# Mutating a nanobody against UPF0213 protein PMI17_01064

Target, UPF0213 protein PMI17_01064: MEQGWQLYLLQTAAGMLYTGITTDVNRRLQQHQQGRGARSLRGKGPLTLVFHCDAGDRAAASRLEYQVKQLSRAQKLRLVAQQPPCLTTWFSRND

Starting nanobody, numbered sequentially along the chain: QVQLVETGGGLVQPGGSLRLSCTASGFTRRSILMNWVRQAPGKGLEWLSGISEVVNSTYYADSVKGRFTISRDNAKNTLYLQMNSLQPDDTAVYFCAKSRKFSLHPSLLLSLIGYWGQGTQVTVSS

Predicted starting complex, target first:
Amino acid sequence: MEQGWQLYLLQTAAGMLYTGITTDVNRRLQQHQQGRGARSLRGKGPLTLVFHCDAGDRAAASRLEYQVKQLSRAQKLRLVAQQPPCLTTWFSRND
Amino acid sequence: QVQLVETGGGLVQPGGSLRLSCTASGFTRRSILMNWVRQAPGKGLEWLSGISEVVNSTYYADSVKGRFTISRDNAKNTLYLQMNSLQPDDTAVYFCAKSRKFSLHPSLLLSLIGYWGQGTQVTVSS
């Protein structure tokens, strides 16, 4: 049985947005906050989880991660504001 | 209209238990975290616990870990806080609250709350 992957967005104290996928958002957030995660997040102050959703299996999650990373900052902020439960539907609507 | 309503407060003896309920209505957006927060007489707000509606994860402040349990019944759109081993220091107004953001830094959690209930009084006294 395939592990459930989740897509999430973090925001740094300065407002930078970071996109990731994981099977355990809580563990990954702790790793990032402790400086043991992504290098781009080290030393960026408190991290805030601003979005997360189920992303399916690893292949599906990787495709969604790529799509979200291609979004402009304005588009990512709109995604966060809308809080869609499902990104596949959200991308289909081109919001 | 958006509404959070807490019930289940009351007077309880030290060592006792109490279960708080919060019914949510009028919300059209998912939240990242549902929260319990309390305010003791003459004190500031203290974040206690949270549960994510999306990933079914729970979080607790160190002051209540092991004694309090947060849970949710999605069919009834109701949030619960089971409070065990209550002591006089637990006397407070307890609020249900919703957040669209979450941080592991406890100092940020209150600032991330967007919606508050009216609160329910819990009094722990002999």
């Amino acid at each position: 049985m395939e592990q459930g992957w989740q897509l999430y967005l973090l925001q740094t104290a300065a407002g930078m947005l970071y996109t990731g996928i994981t099977t355990d958002v809580n563990r990954r957030l702790q790793q990032h906050q402790q400086g043991r995660g992504a290098r781009s997040l080290r030393g960026k102050g408190p991290l805030t989880l601003v979005f997360h959703c189920d992303a399916g299996d690893r292949a599906a999650a990787s495709r969604l991660e790529y799509q979200v990373k291609q979004l402009s900052r304005a588009q990512k902020l709109r995604l966060v504001a809308q809080q869609p439960p499902c990104l596949t539907t959200w991308f289909s609507r081109n919001d | 209209q958006v509404q959070l309503v807490e019930t289940g407060g009351g007077l309880v003896q030290p060592g006792g238990s109490l279960r708080l309920s919060c019914t949510a209505s009028g919300f059209t957006r998912r939240s990242i975290l549902m929260n319990w927060v309390r305010q003791a007489p003459g004190k500031g707000l203290e974040w206690l616990s949270g549960i994510s509606e999306v990933v079914n994860s729970t979080y607790y402040a160190d002051s209540v870990k092991g004694r309090f349990t947060i849970s949710r019944d999605n069919a009834k759109n109701t949030l619960y806080l089971q409070m065990n081993s209550l002591q006089p220091d637990d006397t407070a107004v307890y609020f249900c609250a919703k957040s669209r953001k979450f941080s592991l830094h406890p100092s940020l959690l209150l600032s991330l709350i967007g919606y508050w209930g009216q609160g329910t009084q819990v009094t722990v006294s002999s």

All structures and outcomes here were predicted by computer, and none was measured.

## Round 1: Arg100Lys + Leu108Pro

The starting nanobody served as the first parent. In its CDR3, Arg100 grazed the target's Val50, Ala81 and Gln83, and Leu108 rested on target Pro46. By the model's reckoning, the Arg100Lys + Leu108Pro variant was a far weaker binder than the parent, and it was dropped.

It could not be placed reliably on the target. Proline restricts the backbone and may have distorted the loop, but the two mutations were not separated.

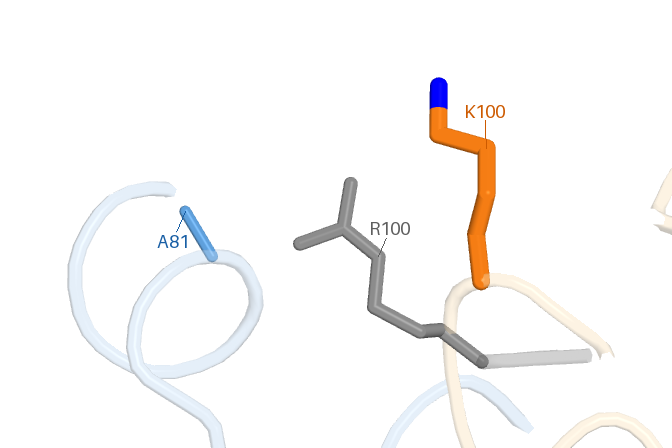
Arg100Lys near target Ala81, overlaid on the parent's pose, with the old side chain gray, the new one orange and the target blue. Throughout, dashed lines are the polar contacts of just the one model drawn; the text counts only contacts that most of the models share.

## Round 2: Val55Asn

Val55 in CDR2 lay against the target's Gln6 and His52. Against the parent, Val55Asn was predicted to leave the nanobody a poorer binder, so valine stayed.

No dependable binding arrangement emerged. An amide costs more to remove from water than valine's hydrocarbon, which may have made it a poor fit here.

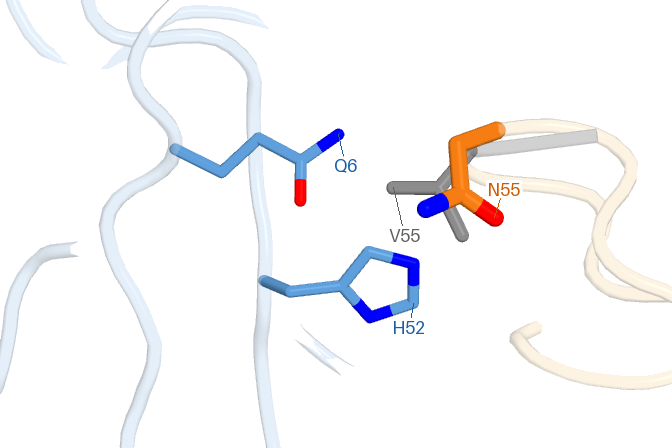
Val55Asn overlaid on the parent's pose, with target Gln6 and His52.

## Round 3: Gly114Ala

Gly114, late in CDR3, had no consistent contact with the target. Predicted binding with Gly114Ala held about level, and the parent was retained.

Alanine also stayed off the target, although nanobody Arg29 picked up a contact with target Gln82. An extra methyl group seemed tolerable outside the interface.

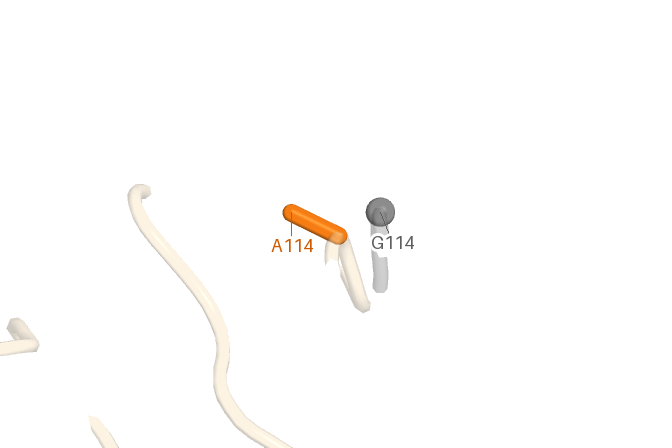
Gly114Ala, with no target residue near enough to draw.

## Round 4: His105Gln

His105 in CDR3 leaned on the target's Pro46. The His105Gln variant was computed to bind the target about as well as the parent, and it was not adopted.

Glutamine met the same proline. This contact apparently did not need an imidazole ring, since a polar side chain of similar reach could supply it.

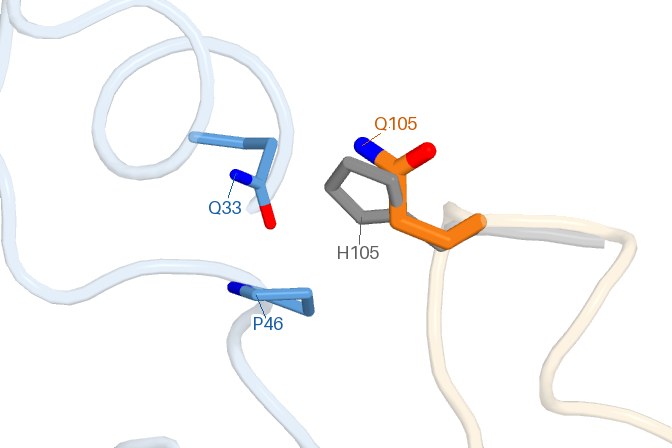
His105Gln beside target Gln33 and Pro46.

## Round 5: Arg100Asn + His105Gln

In CDR3, Arg100 only brushed the target's Val50, Ala81 and Gln83, while His105 touched target Pro46. Once Arg100Asn + His105Gln was made, the modelled interaction was greatly strengthened, and this variant became the parent.

Asn100 settled against target Gln83, and Gln105 kept the proline contact. In CDR1, Arg29 gained hydrogen bonds to the side chain and backbone of target His52 and to the backbone of target Pro84. Because His105Gln alone had been neutral, the gain pointed to Arg100Asn, although the two might cooperate. The shorter, uncharged residue may have let the neighboring loop seat better.

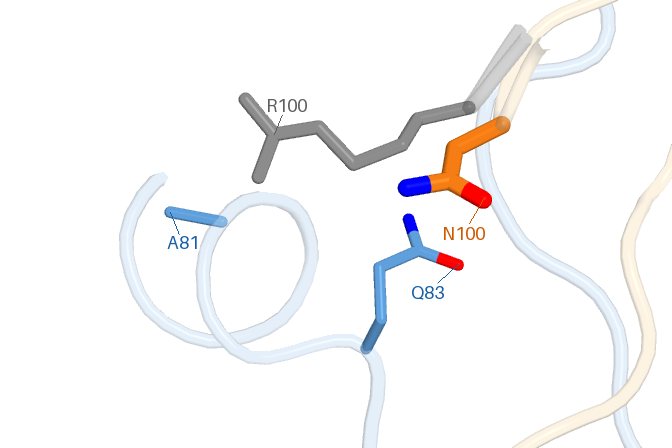
Arg100Asn with target Ala81 and Gln83.

## Round 6: Ser57Arg + Lys101Glu

Ser57 in CDR2 skimmed the target's Asn26, and Lys101 in CDR3 lay across target Thr48 and Val50. The model rated the Ser57Arg + Lys101Glu variant a much weaker binder than the parent, which was kept.

The variant's position on the target was uncertain. Glutamate reverses lysine's charge and offers less hydrocarbon for packing, while arginine adds considerable bulk. Either could have been responsible.

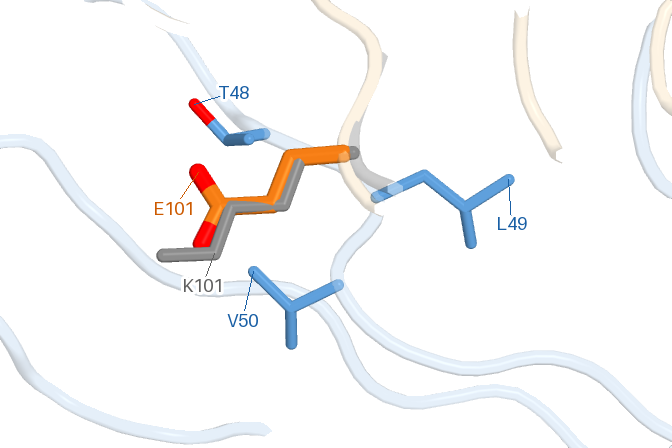
Lys101Glu with target Thr48, Leu49 and Val50.

## Round 7: Tyr59Phe + Asn100Gly

Tyr59 in CDR2 made a glancing contact with target Asn26, and Asn100 in CDR3 sat against target Gln83. Tyr59Phe + Asn100Gly was predicted to leave the nanobody a poorer binder than the parent, and it was discarded.

Phe59 had no lasting contact, and Gly100 only grazed target Val50. Nanobody Arg29 lost the hydrogen bonds gained in round 5. That fitted the idea that Asn100 helped position CDR1, though losing the tyrosine hydroxyl might also have mattered.

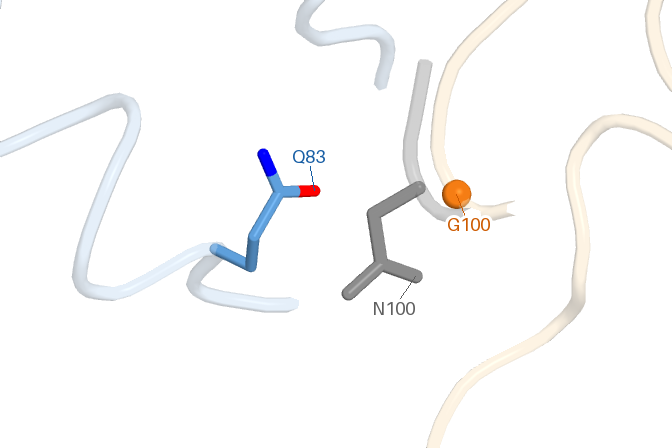
Asn100Gly beside target Gln83.

## Round 8: Leu104Gln

Leu104 in CDR3 nestled against Leu29, Gln30 and Gln33 on a target helix. Predicted binding with Leu104Gln worsened sharply, so leucine stayed.

Gln104 still touched target Leu29 and Gln30 and formed a hydrogen bond to Asn26, but it no longer packed against Gln33. The new bond probably could not repay the cost of placing a polar group against the target's leucine.

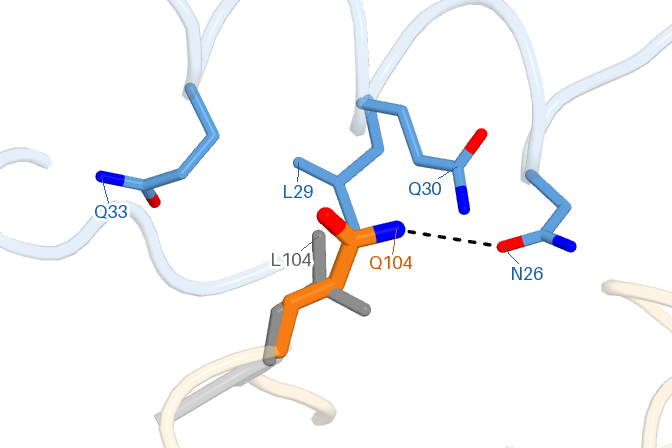
Leu104Gln with target Asn26, Leu29, Gln30 and Gln33.

## Round 9: Phe102Leu

Phe102 in CDR3 pressed on target Leu29, and its backbone was hydrogen bonded to the backbone of Leu49 in a target strand. The Phe102Leu variant was computed to bind the target worse, and it was set aside.

Leu102 kept the backbone bond but packed against target Leu49 instead of Leu29. Hydrogen bonds from nanobody Arg29 to target His52 and from nanobody Ser103 to the target's Leu47 backbone disappeared. The larger aromatic ring probably bridged strand and helix in a way leucine could not.

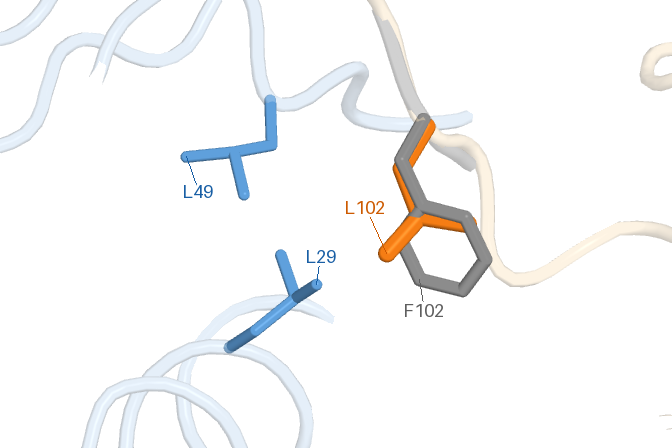
Phe102Leu with target Leu29 and Leu49.

## Round 10: Val54Tyr + Ser103Phe

Val54 in CDR2 touched target His52, and Ser103 in CDR3 hydrogen bonded to the backbone of target Leu47. Once Val54Tyr + Ser103Phe was made, the predicted interaction was severely undermined, and the parent stood.

The model found no convincing placement. Both mutations put large rings where small residues had been, and phenylalanine lacks serine's hydroxyl, so crowding and a lost hydrogen bond were both plausible causes.

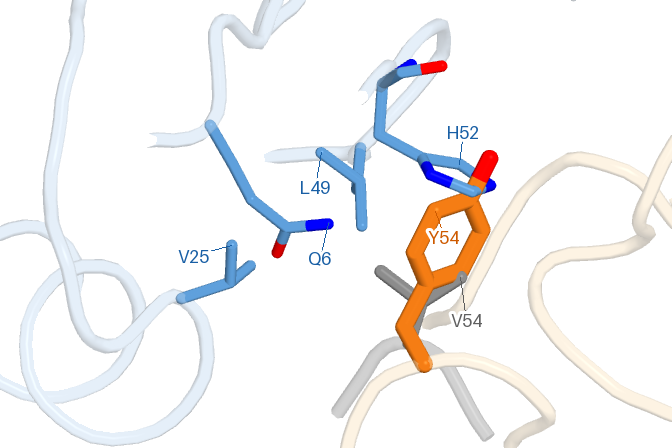
Val54Tyr overlaid on the parent's pose, with target Gln6, Val25, Leu49 and His52.

## Round 11: Leu104Ile

Leu104 in CDR3 covered the target's Leu29, Gln30 and Gln33. By the model's reckoning, the Leu104Ile variant was a far weaker binder than the parent, and it was not kept.

Isoleucine reached the same residues, while nanobody Arg29 lost its bond to the target's His52 side chain. The contacts hardly explained so large a drop. Together with round 8, the result suggested that the site depended on leucine's shape as well as its hydrophobicity.

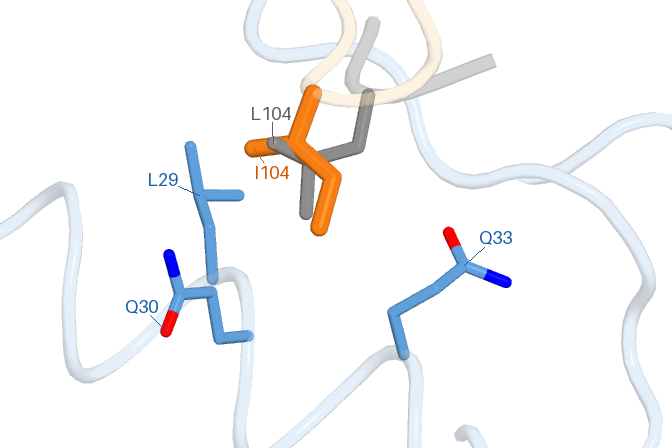
Leu104Ile with target Leu29, Gln30 and Gln33.

## Round 12: Ile32Leu + Asn100Trp

Ile32 in CDR1 rested on target Leu49 and His52, and Asn100 in CDR3 on target Gln83. Ile32Leu + Asn100Trp was predicted to leave the nanobody a much poorer binder, so the parent remained.

Leu32 kept the same partners, but Trp100 merely brushed target Val50, and the nanobody shifted. Its Arg29 exchanged hydrogen bonds with target His52 and Gln83 for one to the Ala81 backbone, and its Val55 moved onto His52. These contacts recalled the starting design, suggesting that bulk at position 100 displaced the nanobody, though Ile32Leu could have contributed.

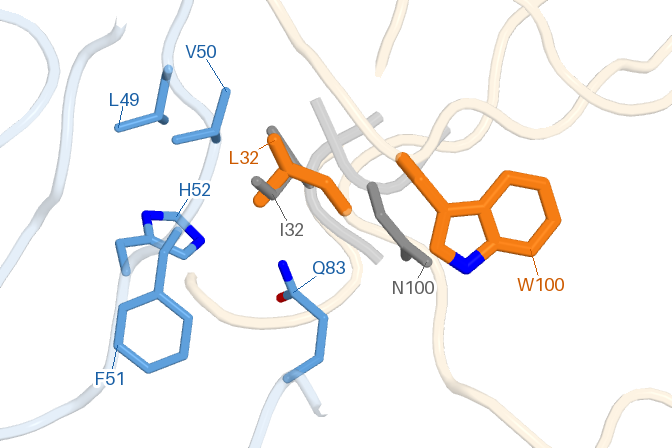
Ile32Leu + Asn100Trp with target Leu49, Val50, Phe51, His52 and Gln83.

## Round 13: Val55Thr

In the current parent, Val55 of CDR2 lay against target Asn26. Modelled binding with Val55Thr worsened greatly, and the mutation was dropped.

Thr55 made no stable contact. In CDR1, Arg29 lost its bond to the target's His52 side chain, and Arg30 lost a salt bridge with target Asp54. Threonine is close to valine in shape, so added polarity was the likely cause, as with asparagine in round 2.

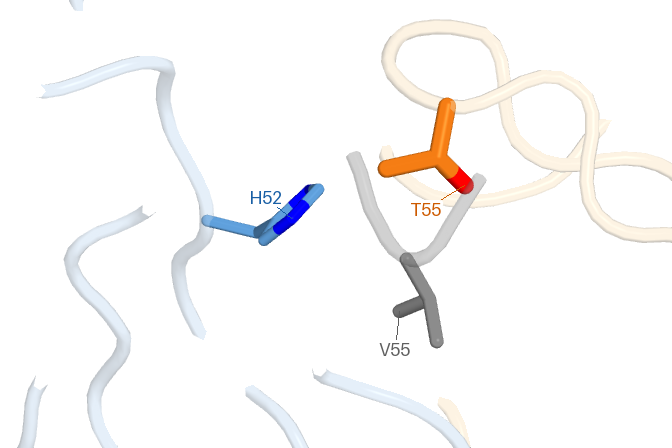
Val55Thr near target His52, with the parent overlaid on the variant's pose.

## Round 14: Val55Trp

The same CDR2 valine, in contact with target Asn26, was next changed to tryptophan. The Val55Trp variant was computed to bind the target better, and it became the parent.

Trp55 kept the contact with target Asn26 and extended to Val25. Its broad ring probably covered nonpolar surface beyond valine's reach, consistent with the poor showing of small polar residues here.

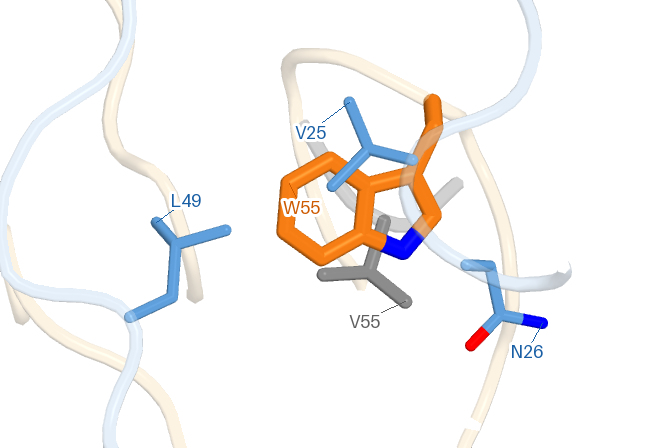
Val55Trp with target Val25, Asn26 and Leu49.

## Round 15: Arg29Phe + Arg30Asn

In CDR1, Arg29 hydrogen bonded to the backbone of target His52, Gln83 and Pro84, while Arg30 formed a salt bridge with target Asp54. Once Arg29Phe + Arg30Asn was made, the predicted interaction was weakened, and the pair was not carried forward.

Phe29 found no steady partner, and Asn30 scarcely reached target His52. The lost polar contacts were a likely cause, but this round could not apportion the effect between the mutations.

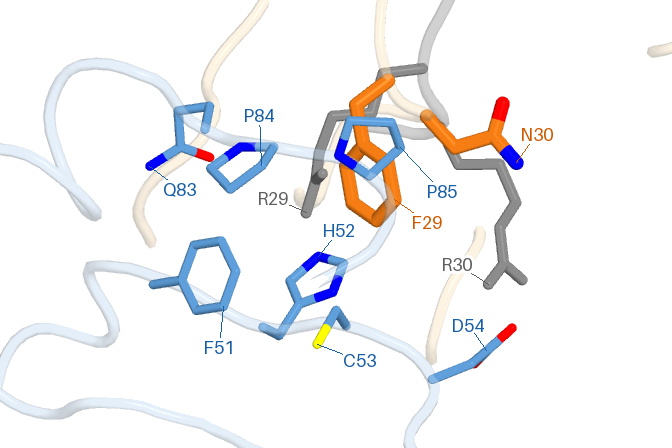
Arg29Phe + Arg30Asn with target Phe51 to Asp54 and Gln83 to Pro85.

## Round 16: Ser103Tyr + Leu104Thr

In CDR3, Ser103 bonded to the target's Leu47 backbone, and Leu104 sat on target Leu29, Gln30 and Gln33. The model judged the Ser103Tyr + Leu104Thr variant a far weaker binder than the parent, which stayed in place.

No reliable complex was obtained. Threonine is polar and branches near the backbone, features that had each fared badly at position 104. Tyrosine may also have been too large for serine's place.

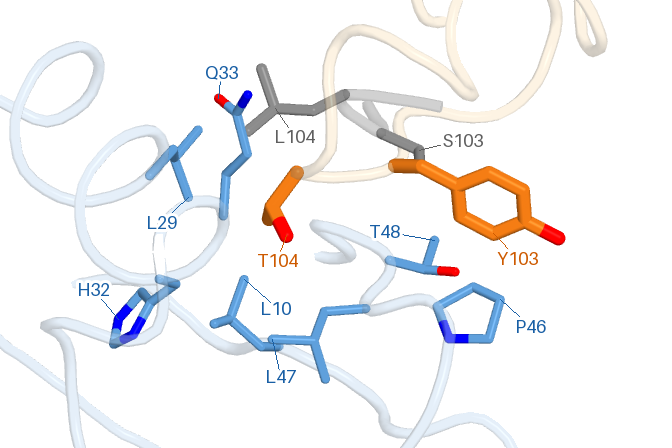
Ser103Tyr + Leu104Thr with target residues including Leu29, Gln33, Pro46 and Leu47.

## Round 17: Arg30Asn

Arg30, the CDR1 residue paired with target Asp54, was now mutated alone. Against the parent, Arg30Asn was predicted to make the nanobody a better binder, and it was carried forward.

Asn30 gave up the salt bridge and hydrogen bonded to the target's Gln83 side chain and the backbone of Gln83 and Pro84. Nanobody Arg29 left its earlier backbone partners for the backbone of target Gln82. This compact network was apparently worth more than the charge pair. The variant differed from that of round 15 only at position 29, which implicated Arg29Phe in the earlier loss.

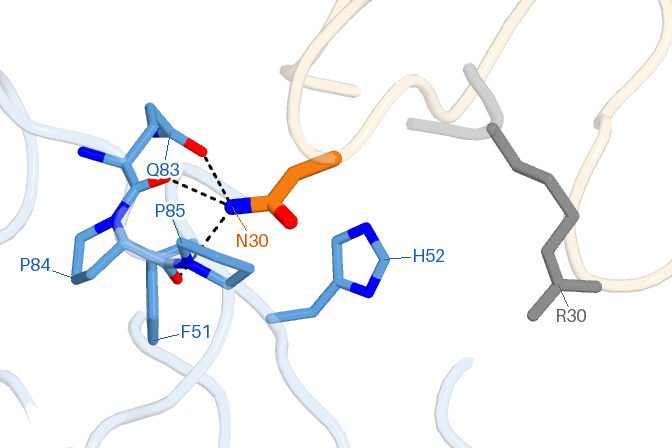
Arg30Asn with target Phe51, His52 and Gln83 to Pro85, the parent overlaid on the variant's pose.

## Round 18: Arg29His + Ser57Tyr

Arg29 in CDR1 bonded to the target's Gln82 backbone and lay along Gln83, while Ser57 in CDR2 lightly touched target Asn26. Predicted binding with Arg29His + Ser57Tyr worsened steeply, and the parent was retained.

His29 rested on target Pro85 instead. Tyr57 packed against target Asn26, to which nanobody Tyr59 gained a hydrogen bond. Histidine probably lacked the reach for arginine's backbone bond, although a penalty from Tyr57 could not be excluded.

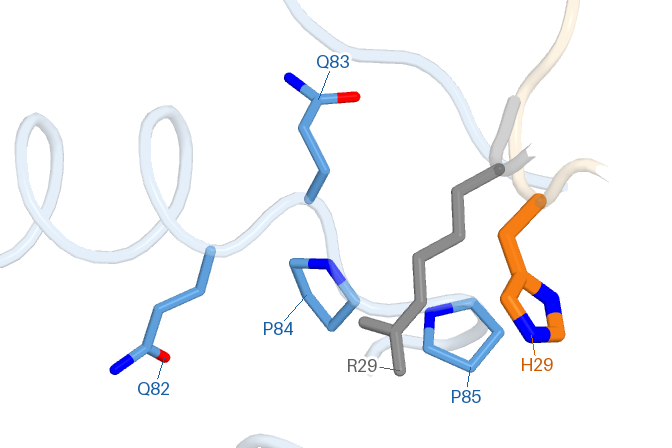
Arg29His with target Gln82, Gln83, Pro84 and Pro85.

## Round 19: Trp55Val + Asn100Arg

Trp55 in CDR2 covered target Val25, Asn26 and Leu49, and Asn100 in CDR3 met target Gln83. The Trp55Val + Asn100Arg variant, which restored both starting residues, was computed to bind far worse and was discarded.

Val55 reached only target Asn26, and Arg100 just skimmed target Leu49, Val50 and Gln83. Nanobody Lys101 gained contact with target Thr48, but in CDR1 Arg29 lost its hold on target Gln82 and Gln83, and Asn30 its bond to the Gln83 side chain. Rounds 5 and 14 suggested that both reversions contributed.

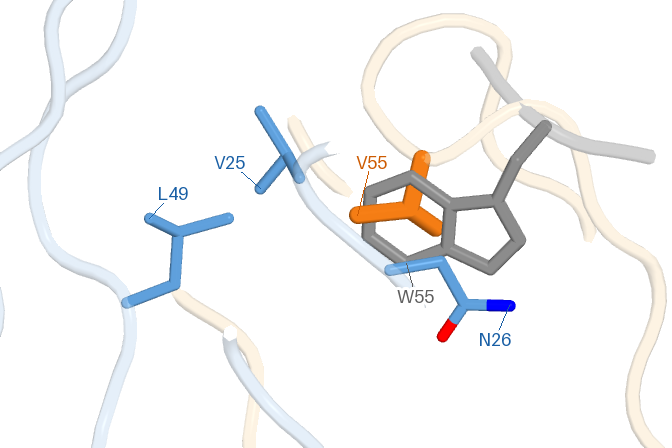
Trp55Val with target Val25, Asn26 and Leu49.

## The final design and what the target favors

The best design came from round 17 and carried Arg30Asn + Val55Trp + Arg100Asn + His105Gln. It was predicted to bind far better than the starting nanobody, with a confidently modelled interface.

Final sequence: QVQLVETGGGLVQPGGSLRLSCTASGFTRNSILMNWVRQAPGKGLEWLSGISEVWNSTYYADSVKGRFTISRDNAKNTLYLQMNSLQPDDTAVYFCAKSNKFSLQPSLLLSLIGYWGQGTQVTVSS

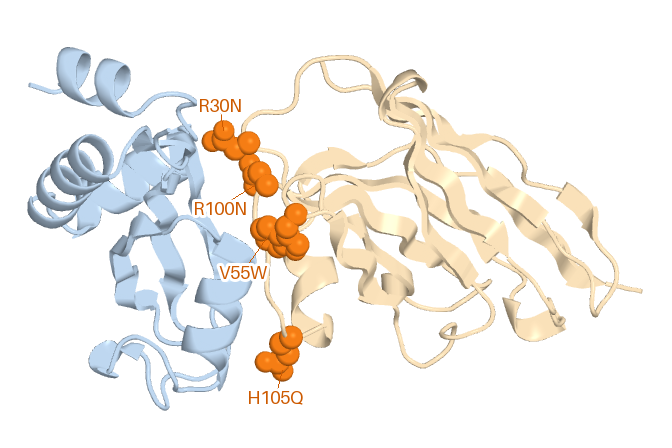
The final complex, with the target pale blue, the nanobody pale orange and the side chains that differ from the start as orange spheres.

The predictions favored a CDR3 laid along the target's Pro46 to Val50 and against the adjacent helix. Aromatic Phe102 paired with the backbone of target Leu49 while touching Leu29, and Leu104 fitted the helix far better than glutamine or isoleucine. Lys101 packed against target Val50 and Ser103 bonded to the target's Leu47 backbone, though neither was mutated alone. Histidine and glutamine served equally at position 105, which joined Leu108 on target Pro46, while Leu112 covered target Thr48.

Around the target's Gln82 to Pro84, the predictions favored polar partners: a long arginine at nanobody position 29 and compact asparagines at 30 and 100. The target's Val25, Asn26 and Leu49 were best matched by a large, mostly nonpolar tryptophan at position 55, with nanobody Ile32 nearby on target Leu49 and His52.

The predictions argued against small polar residues at nanobody position 55 and against replacing Arg29, Phe102 or Leu104. Bulk at 100 or 103, glycine at 100, glutamate at 101 and proline at 108 also looked unfavorable, although that evidence came from paired mutations.